# A nanobody against PqqA binding protein, side chain by side chain

The only tryptophan in this PqqA binding protein sequence sits in a loop near the C-terminus. It belongs to a site built largely from helices and strands, where hydrophobic side chains mix with charged and polar ones. That site is our target, and the binder is a nanobody (VHH).

Target sequence: MSLPSLDSVPMLRRGFRFQFEPAQDCHVLLYPEGMVKLNDSAGEILKLVDGRRDVAAIVAALRERFPEVPGIDEDILAFLEVAHAQFWIELQ

Starting nanobody: QLQLVESGGGLVQAGGSLRLSCTASGSTYDMGWFRQGPGKEREFVAYISWFFGITYYADSVKGRFTISRDNAKNTLYLQMNSLKSEDTAVYYCAADVLRFYEDKVWGKGTRVTVSS

Co-folded model of the target and the binder:
């Protein structure tokens, strides 16, 4: 499974909703048959998945917010690869 | 299996300070502290995200408690200053064991008693 290209544009697949779930005290992806509980780091990445900005823009935004984090782009790409492989997102 | 071992609890006078430690036996992702006071439900205290380092605090401890982690030592800390009797509780360390998913492992807890 190759990492997503920087010029692709991630977007949630239809039927998935991303939100904070108070009963679970975490961010979740909701879909008709279930729910995925995400940790805070995954949640921060997914907040920037909007179907409009490409992967490079997501990386740049998170680097700007968290300039002291080493390896941030590797972690972002790894999350997007997992999310795509799990059919949570599309890459345009 | 990942093991979390808390230490640093004890008896302290109100207004005093205490530093809790939580050592993980392996790799962790997001980590935090929770507490359960006498006759109360477990409540969130503080949390730190794994690679962004974002810290979050319950309103009741903001300005008094500081969470930090030392990744080289696999250790999470909670510096507790200006302690109050209301801070008396068993403090539990928690860590996410999956890179992107919320799936917590819990320590056994360390008791903090704040005397007036």
């Amino acid at each position: 499974m190759s990492l997503p290209s920087l010029d692709s544009v991630p977007m949630l697949r239809r039927g998935f909703r991303f939100q904070f779930e108070p009963a679970q005290d975490c961010h979740v992806l909701l879909y008709p048959e279930g729910m995925v509980k995400l940790n805070d780091s995954a949640g921060e990445i997914l907040k920037l998945v909007d179907g409009r900005r490409d992967v490079a823009a997501i990386v740049a935004a998170l680097r700007e917010r968290f300039p002291e984090v080493p390896g941030i782009d590797e972690d972002i790409l790894a999350f997007l690869e997992v999310a795509h492989a799990q059919f949570w997102i599309e890459l345009q | 299996q990942l093991q979390l071992v808390e230490s640093g609890g004890g008896l302290v006078q109100a207004g005093g300070s205490l530093r809790l430690s939580c050592t993980a036996s392996g790799s962790t992702y997001d980590m935090g502290w929770f507490r359960q006071g006498p006759g109360k439900e477990r409540e969130f205290v503080a949390y730190i995200s794994w690679f962004f380092g974002i810290t979050y605090y319950a309103d009741s401890v903001k300005g008094r408690f500081t969470i930090s982690r030392d990744n080289a030592k696999n250790t999470l800390y909670l510096q507790m200053n200006s302690l109050k009797s209301e801070d008396t509780a068993v403090y539990y360390c928690a860590a996410d064991v999956l890179r992107f998913y919320e799936d917590k492992v819990w320590g056994k807890g360390t008791r903090v008693t704040v005397s007036s």

All structures and binding outcomes here are computed predictions, with no assay behind them. Numbering runs sequentially along each chain and follows no antibody scheme. Every replacement is in the binder, and each candidate is made from the incumbent, the best design so far, and compared with it.

## Candidate 1

The model suggests that arginine in place of Phe52, in the binder's CDR2 loop, leaves affinity lower than before. An aromatic ring gives way to a flexible, charged chain, but neither design is placed reliably on the target, so contacts cannot explain the difference. The starting nanobody remains the incumbent.

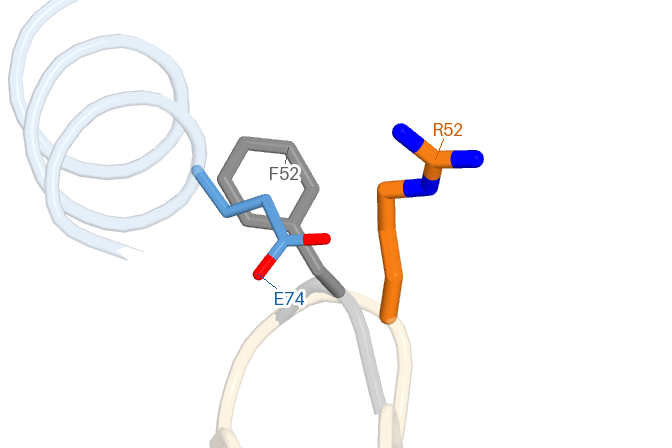
Arginine (orange) in place of Phe52 (gray), with the target's Glu74 (blue) and the old binder laid onto the new pose. Only one of the repeated predictions is pictured each time, with dashes for its possible hydrogen bonds; some don't hold up in repeat predictions, and the text doesn't count them.

## Candidate 2

Glutamate in place of Phe51 and lysine in place of Ile54, applied together to CDR2, yield a far tighter predicted binder. The nanobody now takes up a definite position. Its Glu51 hydrogen-bonds to the target's Ser41 through both backbone and side chain, and lies against Asp75 despite their shared charge. Its Lys54 forms a salt bridge with the target's Glu44 and rests on Phe66, with the positive Arg65 nearby.

Polar partners probably fix the loop's position better than two greasy side chains can, though this candidate cannot divide the credit between them. Both replacements are carried forward.

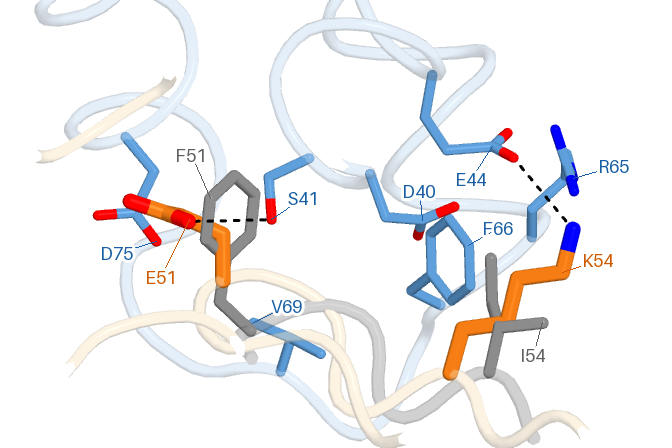
Glutamate in place of Phe51 and lysine in place of Ile54, with the target's Ser41, Glu44, Arg65, Phe66 and Asp75.

## Candidate 3

Introducing arginine in place of Glu102, in CDR3, increases predicted affinity. The glutamate has a salt bridge with the target's Lys37. Arginine gives that up, keeps the main-chain hydrogen bond to Lys37 and the packing against Cys26, Lys37 and Leu38, and also reaches Asn39. Elsewhere, the binder's Glu51 eases away from the charge of target Asp75, while binder Tyr47 and Phe100 lose touch with target Asp40 and Ala42, respectively.

Losing a salt bridge hardly explains a gain. My inference is that a site rich in acidic residues prefers a less negative binder. Arg102 joins the incumbent.

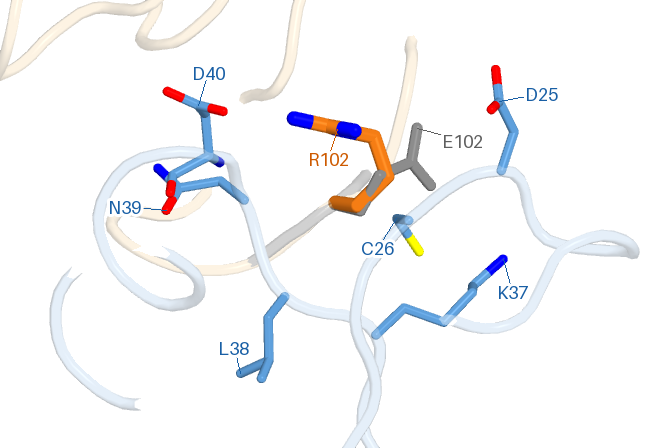
Arginine in place of Glu102, with the target's Asp25, Cys26, Lys37, Leu38, Asn39 and Asp40.

## Candidate 4

The model suggests that asparagine in place of Arg102 leaves affinity about where it was. Asparagine no longer touches the target's Asn39, but retains the backbone bond to Lys37 and the contacts with Cys26, Lys37 and Leu38. Since a neutral residue serves about as well, the previous gain probably owes more to removing glutamate than to adding a positive charge. The incumbent keeps Arg102.

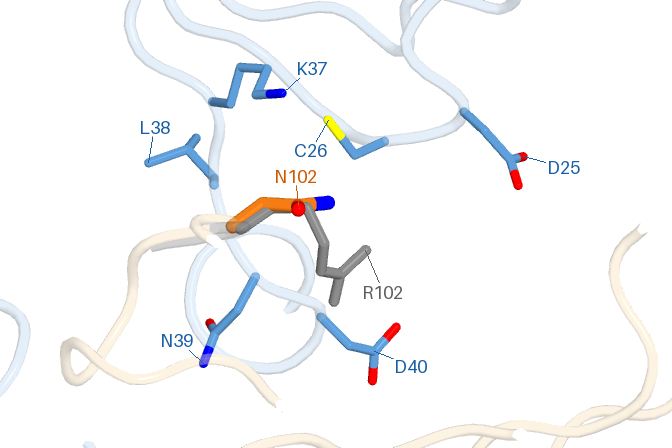
Asparagine in place of Arg102, with the target's Cys26, Lys37, Leu38 and Asn39.

## Candidate 5

Lysine in place of Phe52 yields a far looser binder in the prediction. In the incumbent, the ring nestles among the target's Ile45, Phe66 and Ile72, beside Ser41 and Glu44. With lysine, the model finds no dependable arrangement of the complex. Burying a charge among those hydrophobic side chains is likely to be costly, and Phe52 stays.

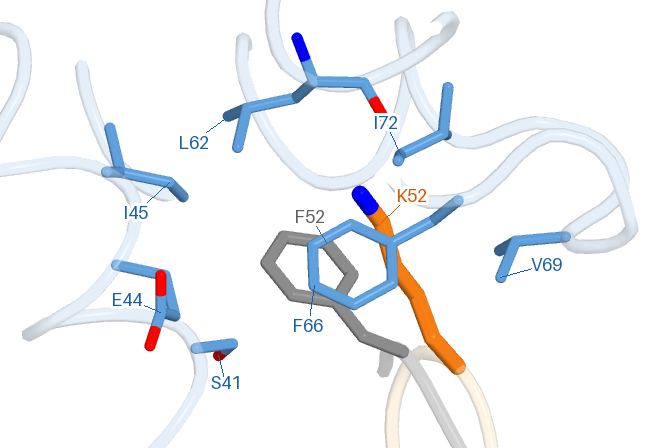
Lysine in place of Phe52, laid onto the earlier design's pose, with the target's Ile45, Leu62, Phe66 and Ile72.

## Candidate 6

Introducing glutamate in place of Phe100, in CDR3, sharply decreases predicted affinity. The phenylalanine lies on Ala78, Phe79 and Val82 of a target helix while its backbone pairs with that of the target's Asn39. The variant has no trustworthy placement, presumably because this nonpolar patch offers a carboxylate nothing in return for the water it must shed. The incumbent stands.

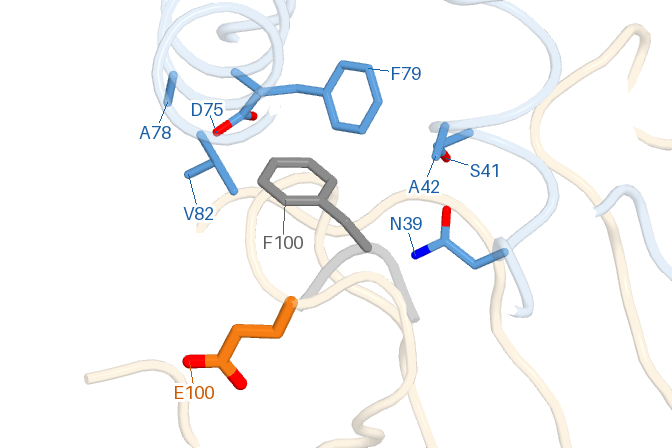
Glutamate in place of Phe100, with the target's Asn39, Asp75, Ala78, Phe79 and Val82.

## Candidate 7

The model suggests that glutamine in place of Phe100 leaves affinity far lower than before. The docking is again uncertain, and the replacement is dropped. Glutamine has roughly glutamate's shape without its charge, so charge alone seems insufficient to explain the last result. Both lack the ring that covers the target's Ala78, Phe79 and Val82.

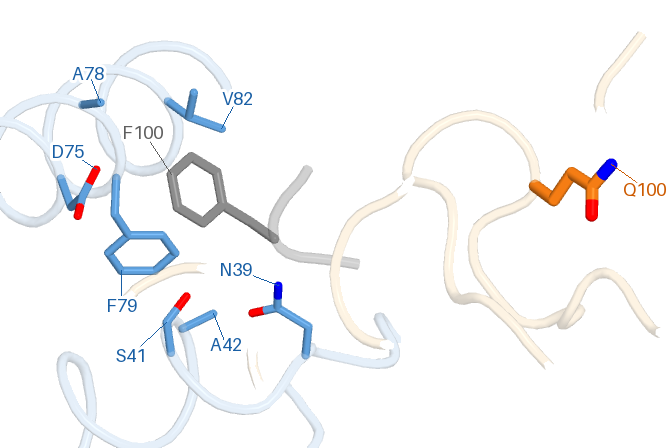
Glutamine in place of Phe100, laid onto the earlier design's pose, with the target's Ala78, Phe79 and Val82.

## Candidate 8

Serine in place of Phe100, applied to the same incumbent, yields a much looser predicted binder. No clear binding mode emerges. Serine is unlikely to crowd anything, which points to lost hydrophobic contact with the target helix as the trouble. Phe100 is retained.

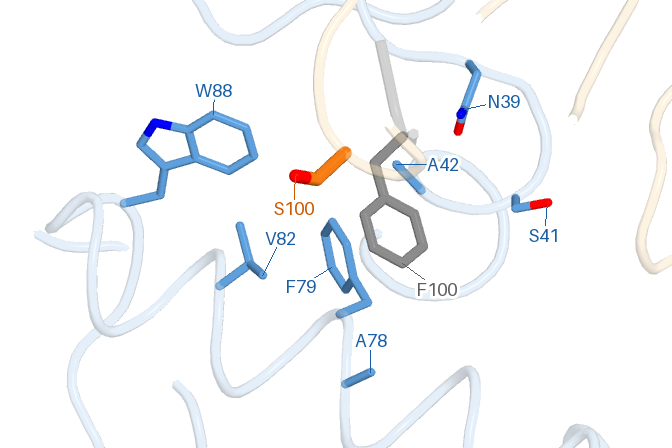
Serine in place of Phe100, with the target's Ala78, Phe79, Val82 and Trp88.

## Candidate 9

Introducing histidine in place of Phe100 greatly decreases computed affinity. The model cannot settle this variant on the target either, and it is set aside. Histidine is flat and aromatic, but smaller and much more polar than phenylalanine, so the patch around the target's Phe79 appears to need nonpolar bulk that a ring shape alone does not supply.

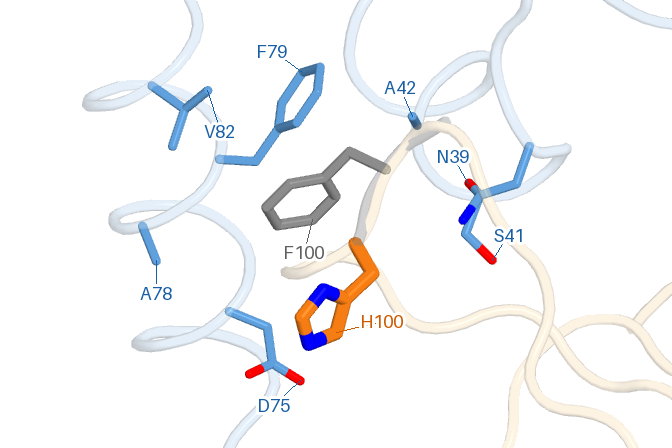
Histidine in place of Phe100, with the target's Ala42, Ala78, Phe79 and Val82.

## Candidate 10

The model suggests that proline in place of Phe100 leaves affinity far below the incumbent's. There is no reliable complex to inspect. Proline is nonpolar, but it is probably too short to cover the target's helical patch, and it constrains the backbone and removes its NH just where the binder pairs with target Asn39. Phenylalanine keeps its place.

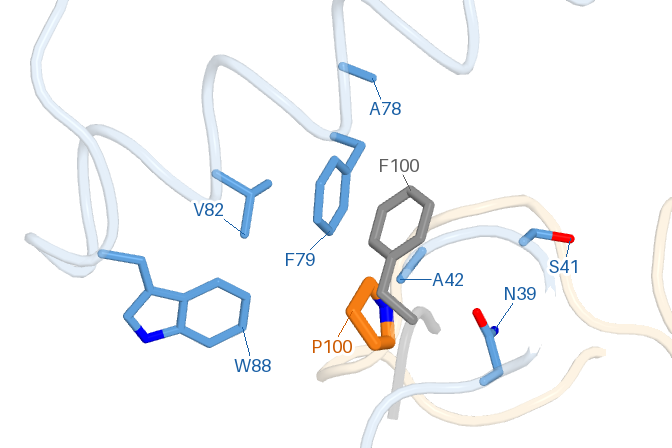
Proline in place of Phe100, with the target's Asn39, Ala78, Phe79 and Val82.

## Candidate 11

Aspartate in place of Lys54, back in CDR2, is predicted to yield a far looser binder. The lysine pairs with the target's Glu44 and leans on Phe66, whereas the variant has no well-defined position. An aspartate here would face Glu44 with a like charge and offer little to Phe66, and the target's nearby Arg65 apparently does not compensate. Lys54 stays.

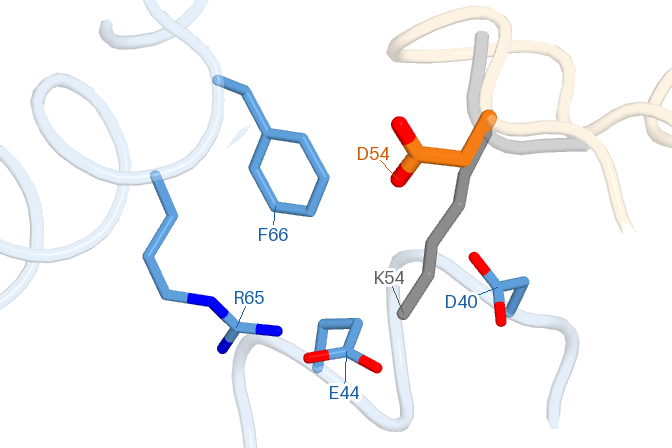
Aspartate in place of Lys54, laid onto the earlier design's pose, with the target's Asp40, Glu44, Arg65 and Phe66.

## Candidate 12

Introducing arginine in place of Phe52, this time into the current incumbent, steeply decreases predicted affinity. The variant cannot be docked with any certainty, but we can now see what it gives up: a ring seated against the target's Ile45, Phe66 and Ile72. As with lysine, a long cation seems a poor match for that pocket. The incumbent is unchanged.

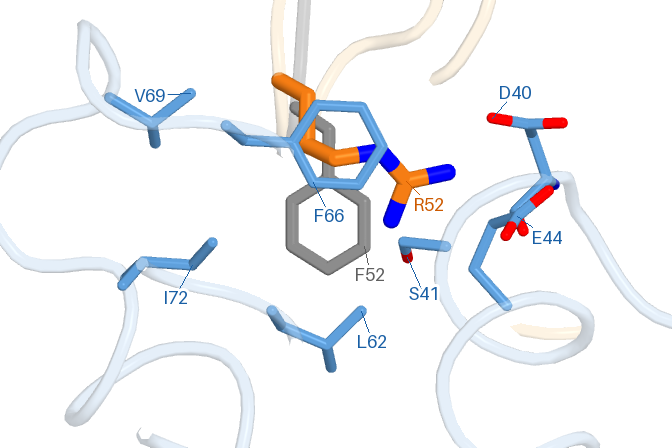
Arginine in place of Phe52, laid onto the earlier design's pose, with the target's Glu44, Leu62, Phe66 and Ile72.

## Candidate 13

The model suggests that phenylalanine in place of Glu51, together with serine in place of Lys54, leaves affinity much lower than before. Phe51 still touches the target's Ser41 and Asp75 but loses the hydrogen bond to Ser41. Ser54 has no salt bridge to the target's Glu44 and only grazes Phe66.

The neighbours shift too. Binder Tyr56 moves its hydrogen bond from target Asp40 to Glu44, binder Ser49 leaves Asp40, and binder Asp30 comes close to that same acid. The lost polar links are a plausible cause, though this pair alone does not show which matters more. Neither replacement is kept.

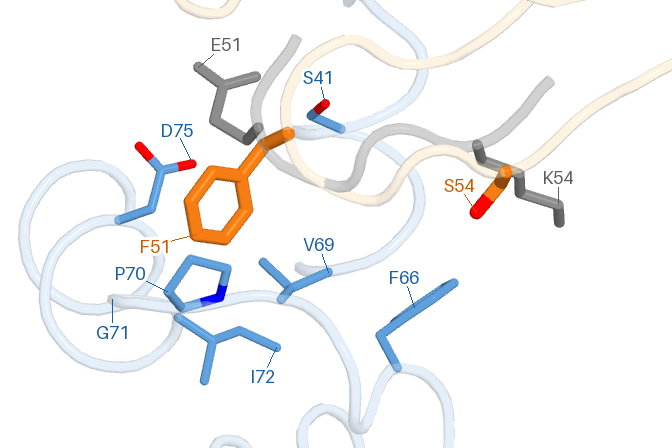
Phenylalanine in place of Glu51 and serine in place of Lys54, with the target's Ser41, Phe66, Ile72 and Asp75.

## Candidate 14

Serine in place of Tyr101, in CDR3, yields a far looser modelled binder. The tyrosine lies against the target's Val36 and its lone tryptophan, Trp88. With serine the binding geometry becomes uncertain, probably because a small hydroxyl side chain cannot span those hydrophobic residues. Tyr101 remains.

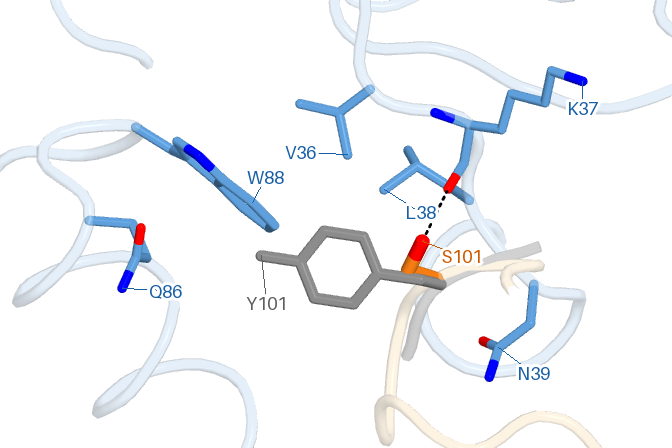
Serine in place of Tyr101, with the target's Val36, Leu38, Gln86 and Trp88.

## Candidate 15

Introducing histidine in place of Asp30 and phenylalanine in place of Tyr101 greatly decreases expected affinity. In the incumbent, Asp30 of CDR1 touches the target's Asn39 and hydrogen-bonds to the backbone of Asp40. The variant has no convincing placement. Phenylalanine preserves the ring that meets the target's Val36 and Trp88, so I suspect the histidine, but the two effects are not separated. Both replacements are dropped.

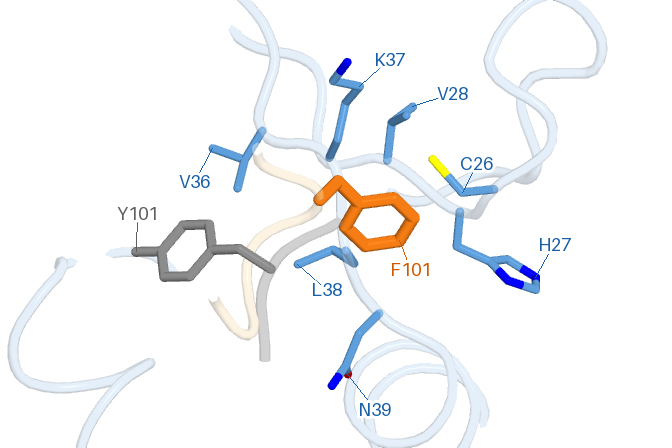
Phenylalanine in place of Tyr101, laid onto the earlier design's pose, with the target's Val28, Val36, Lys37 and Leu38.

## Candidate 16

The model suggests that glycine in place of Asp30 leaves affinity far lower than before. This change alone is enough to leave the complex ill defined. The target's Asp40 lies at the start of a helix, where exposed backbone NH groups typically welcome a carboxylate. Glycine cannot supply one, nor can histidine, so one explanation could cover both candidates. Asp30 is kept.

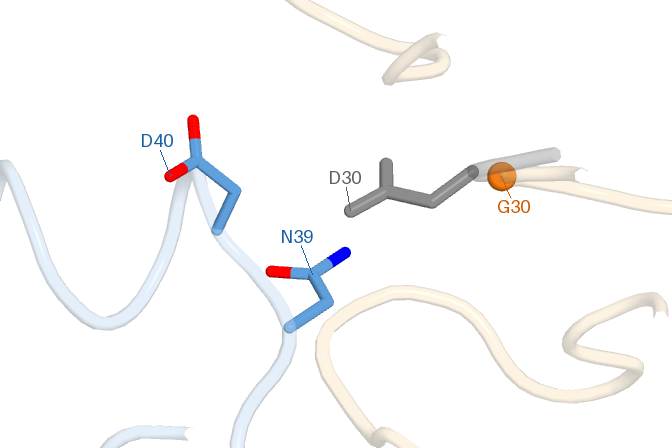
Glycine in place of Asp30, with the target's Asn39 and Asp40.

## Candidate 17

Phenylalanine in place of Glu51, applied alone, yields a looser predicted binder. The ring finds the target's Val69, Gly71 and Ile72 and still touches Asp75, but the hydrogen bond to Ser41 is gone. Binder Asp30 and Phe52 lose their packing against target Asn39 and Ile45, respectively. New hydrogen bonds from binder Ser49 to target Asp40, and from binder Arg102 to the backbone of target Asp25, apparently do not make up the difference.

The loss is milder than in candidate 13, which differs only by its serine at position 54, so Glu51 and Lys54 each seem to contribute. Both stay.

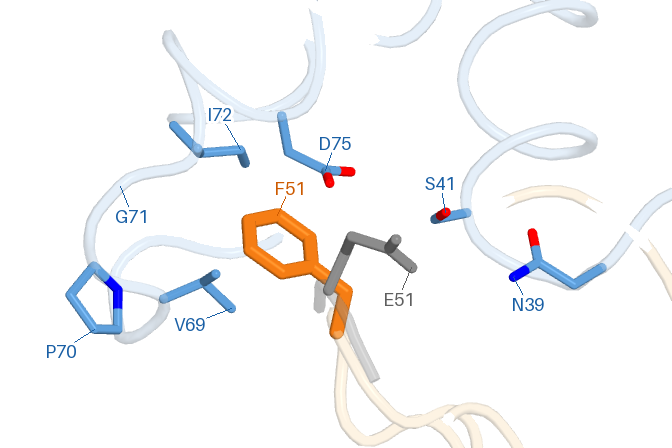
Phenylalanine in place of Glu51, with the target's Ser41, Val69, Gly71, Ile72 and Asp75.

## Candidate 18

Introducing glycine in place of Ser49, in CDR2, increases predicted affinity. Serine sits against the target's Asp40, while glycine hardly reaches it, so the contacts do not account for the gain. Glycine may relieve crowding or let the loop seat its other side chains more comfortably. Gly49 is carried forward.

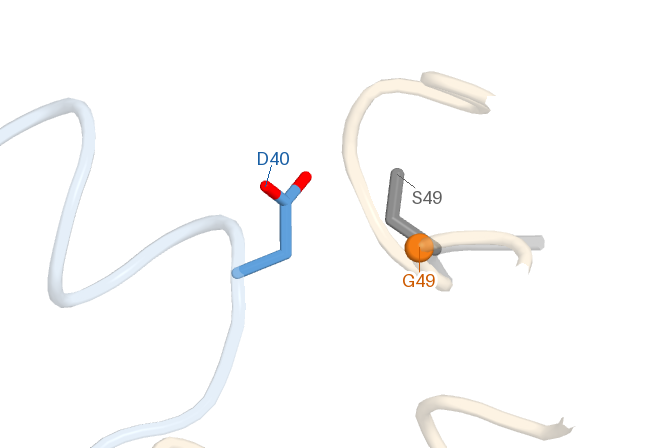
Glycine in place of Ser49, with the target's Asp40.

## Candidate 19

The model suggests that tyrosine in place of Lys54, with valine in place of Tyr101, leaves affinity much lower than before. Tyr54 lies against the target's Asp40 and Phe66 but cannot form the salt bridge to Glu44. Val101 holds on to the target's Val36 and falls short of Trp88. Binder Arg102 gains a salt bridge with target Asp40, while binder Asp30 loses its bond to that residue's backbone. Either replacement could be responsible, and neither is adopted.

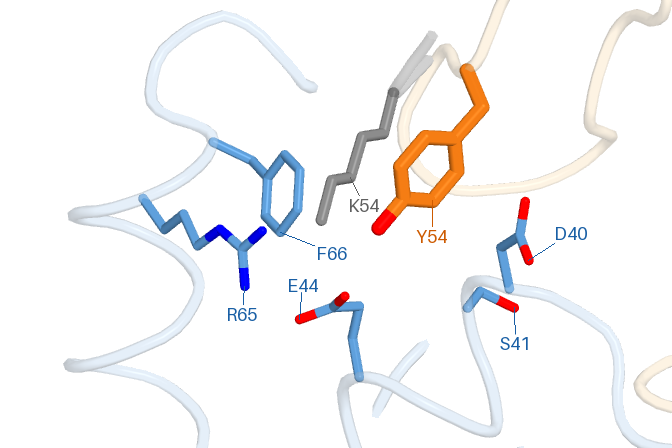
Tyrosine in place of Lys54, with the target's Asp40, Glu44, Arg65 and Phe66.

## The resulting design

The best of the series is candidate 18, with glycine in place of Ser49, glutamate in place of Phe51, lysine in place of Ile54 and arginine in place of Glu102. It is predicted to bind far better than the starting nanobody, and its interface is modelled with confidence.

Final sequence: QLQLVESGGGLVQAGGSLRLSCTASGSTYDMGWFRQGPGKEREFVAYIGWEFGKTYYADSVKGRFTISRDNAKNTLYLQMNSLKSEDTAVYYCAADVLRFYRDKVWGKGTRVTVSS

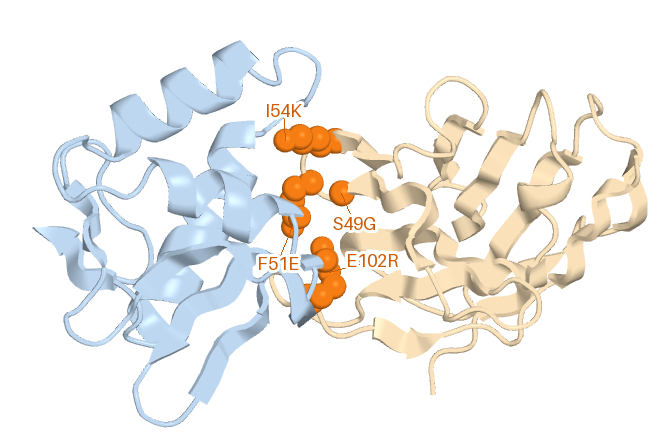
The whole final complex, with the target pale blue, the binder pale orange and the side chains that differ from the start as orange spheres.

## What this target wants from a binder

The predictions favor aromatic side chains on the target's hydrophobic patches. Binder Phe52 fills the pocket lined by target Ile45, Leu62, Phe66 and Ile72. Binder Phe100 covers target Ala78, Phe79 and Val82, and binder Tyr101 spans target Val36 and Trp88.

Around those rings, they favor specific polar partners: the binder's Asp30 for the backbone of target Asp40, its Glu51 for target Ser41 and its Lys54 for target Glu44. Binder Tyr56 and Arg99 also engage target Asp40 and Asp75, respectively, though neither is varied here. Binder position 102 pairs with the target through its backbone and does about equally well with arginine or asparagine, while position 49 does better with glycine than with serine.

In the binder, the predictions argue against a positive charge at 52, a polar residue or proline at 100, serine at 101, an acid at 54 or 102, phenylalanine at 51 and loss of the carboxylate at 30.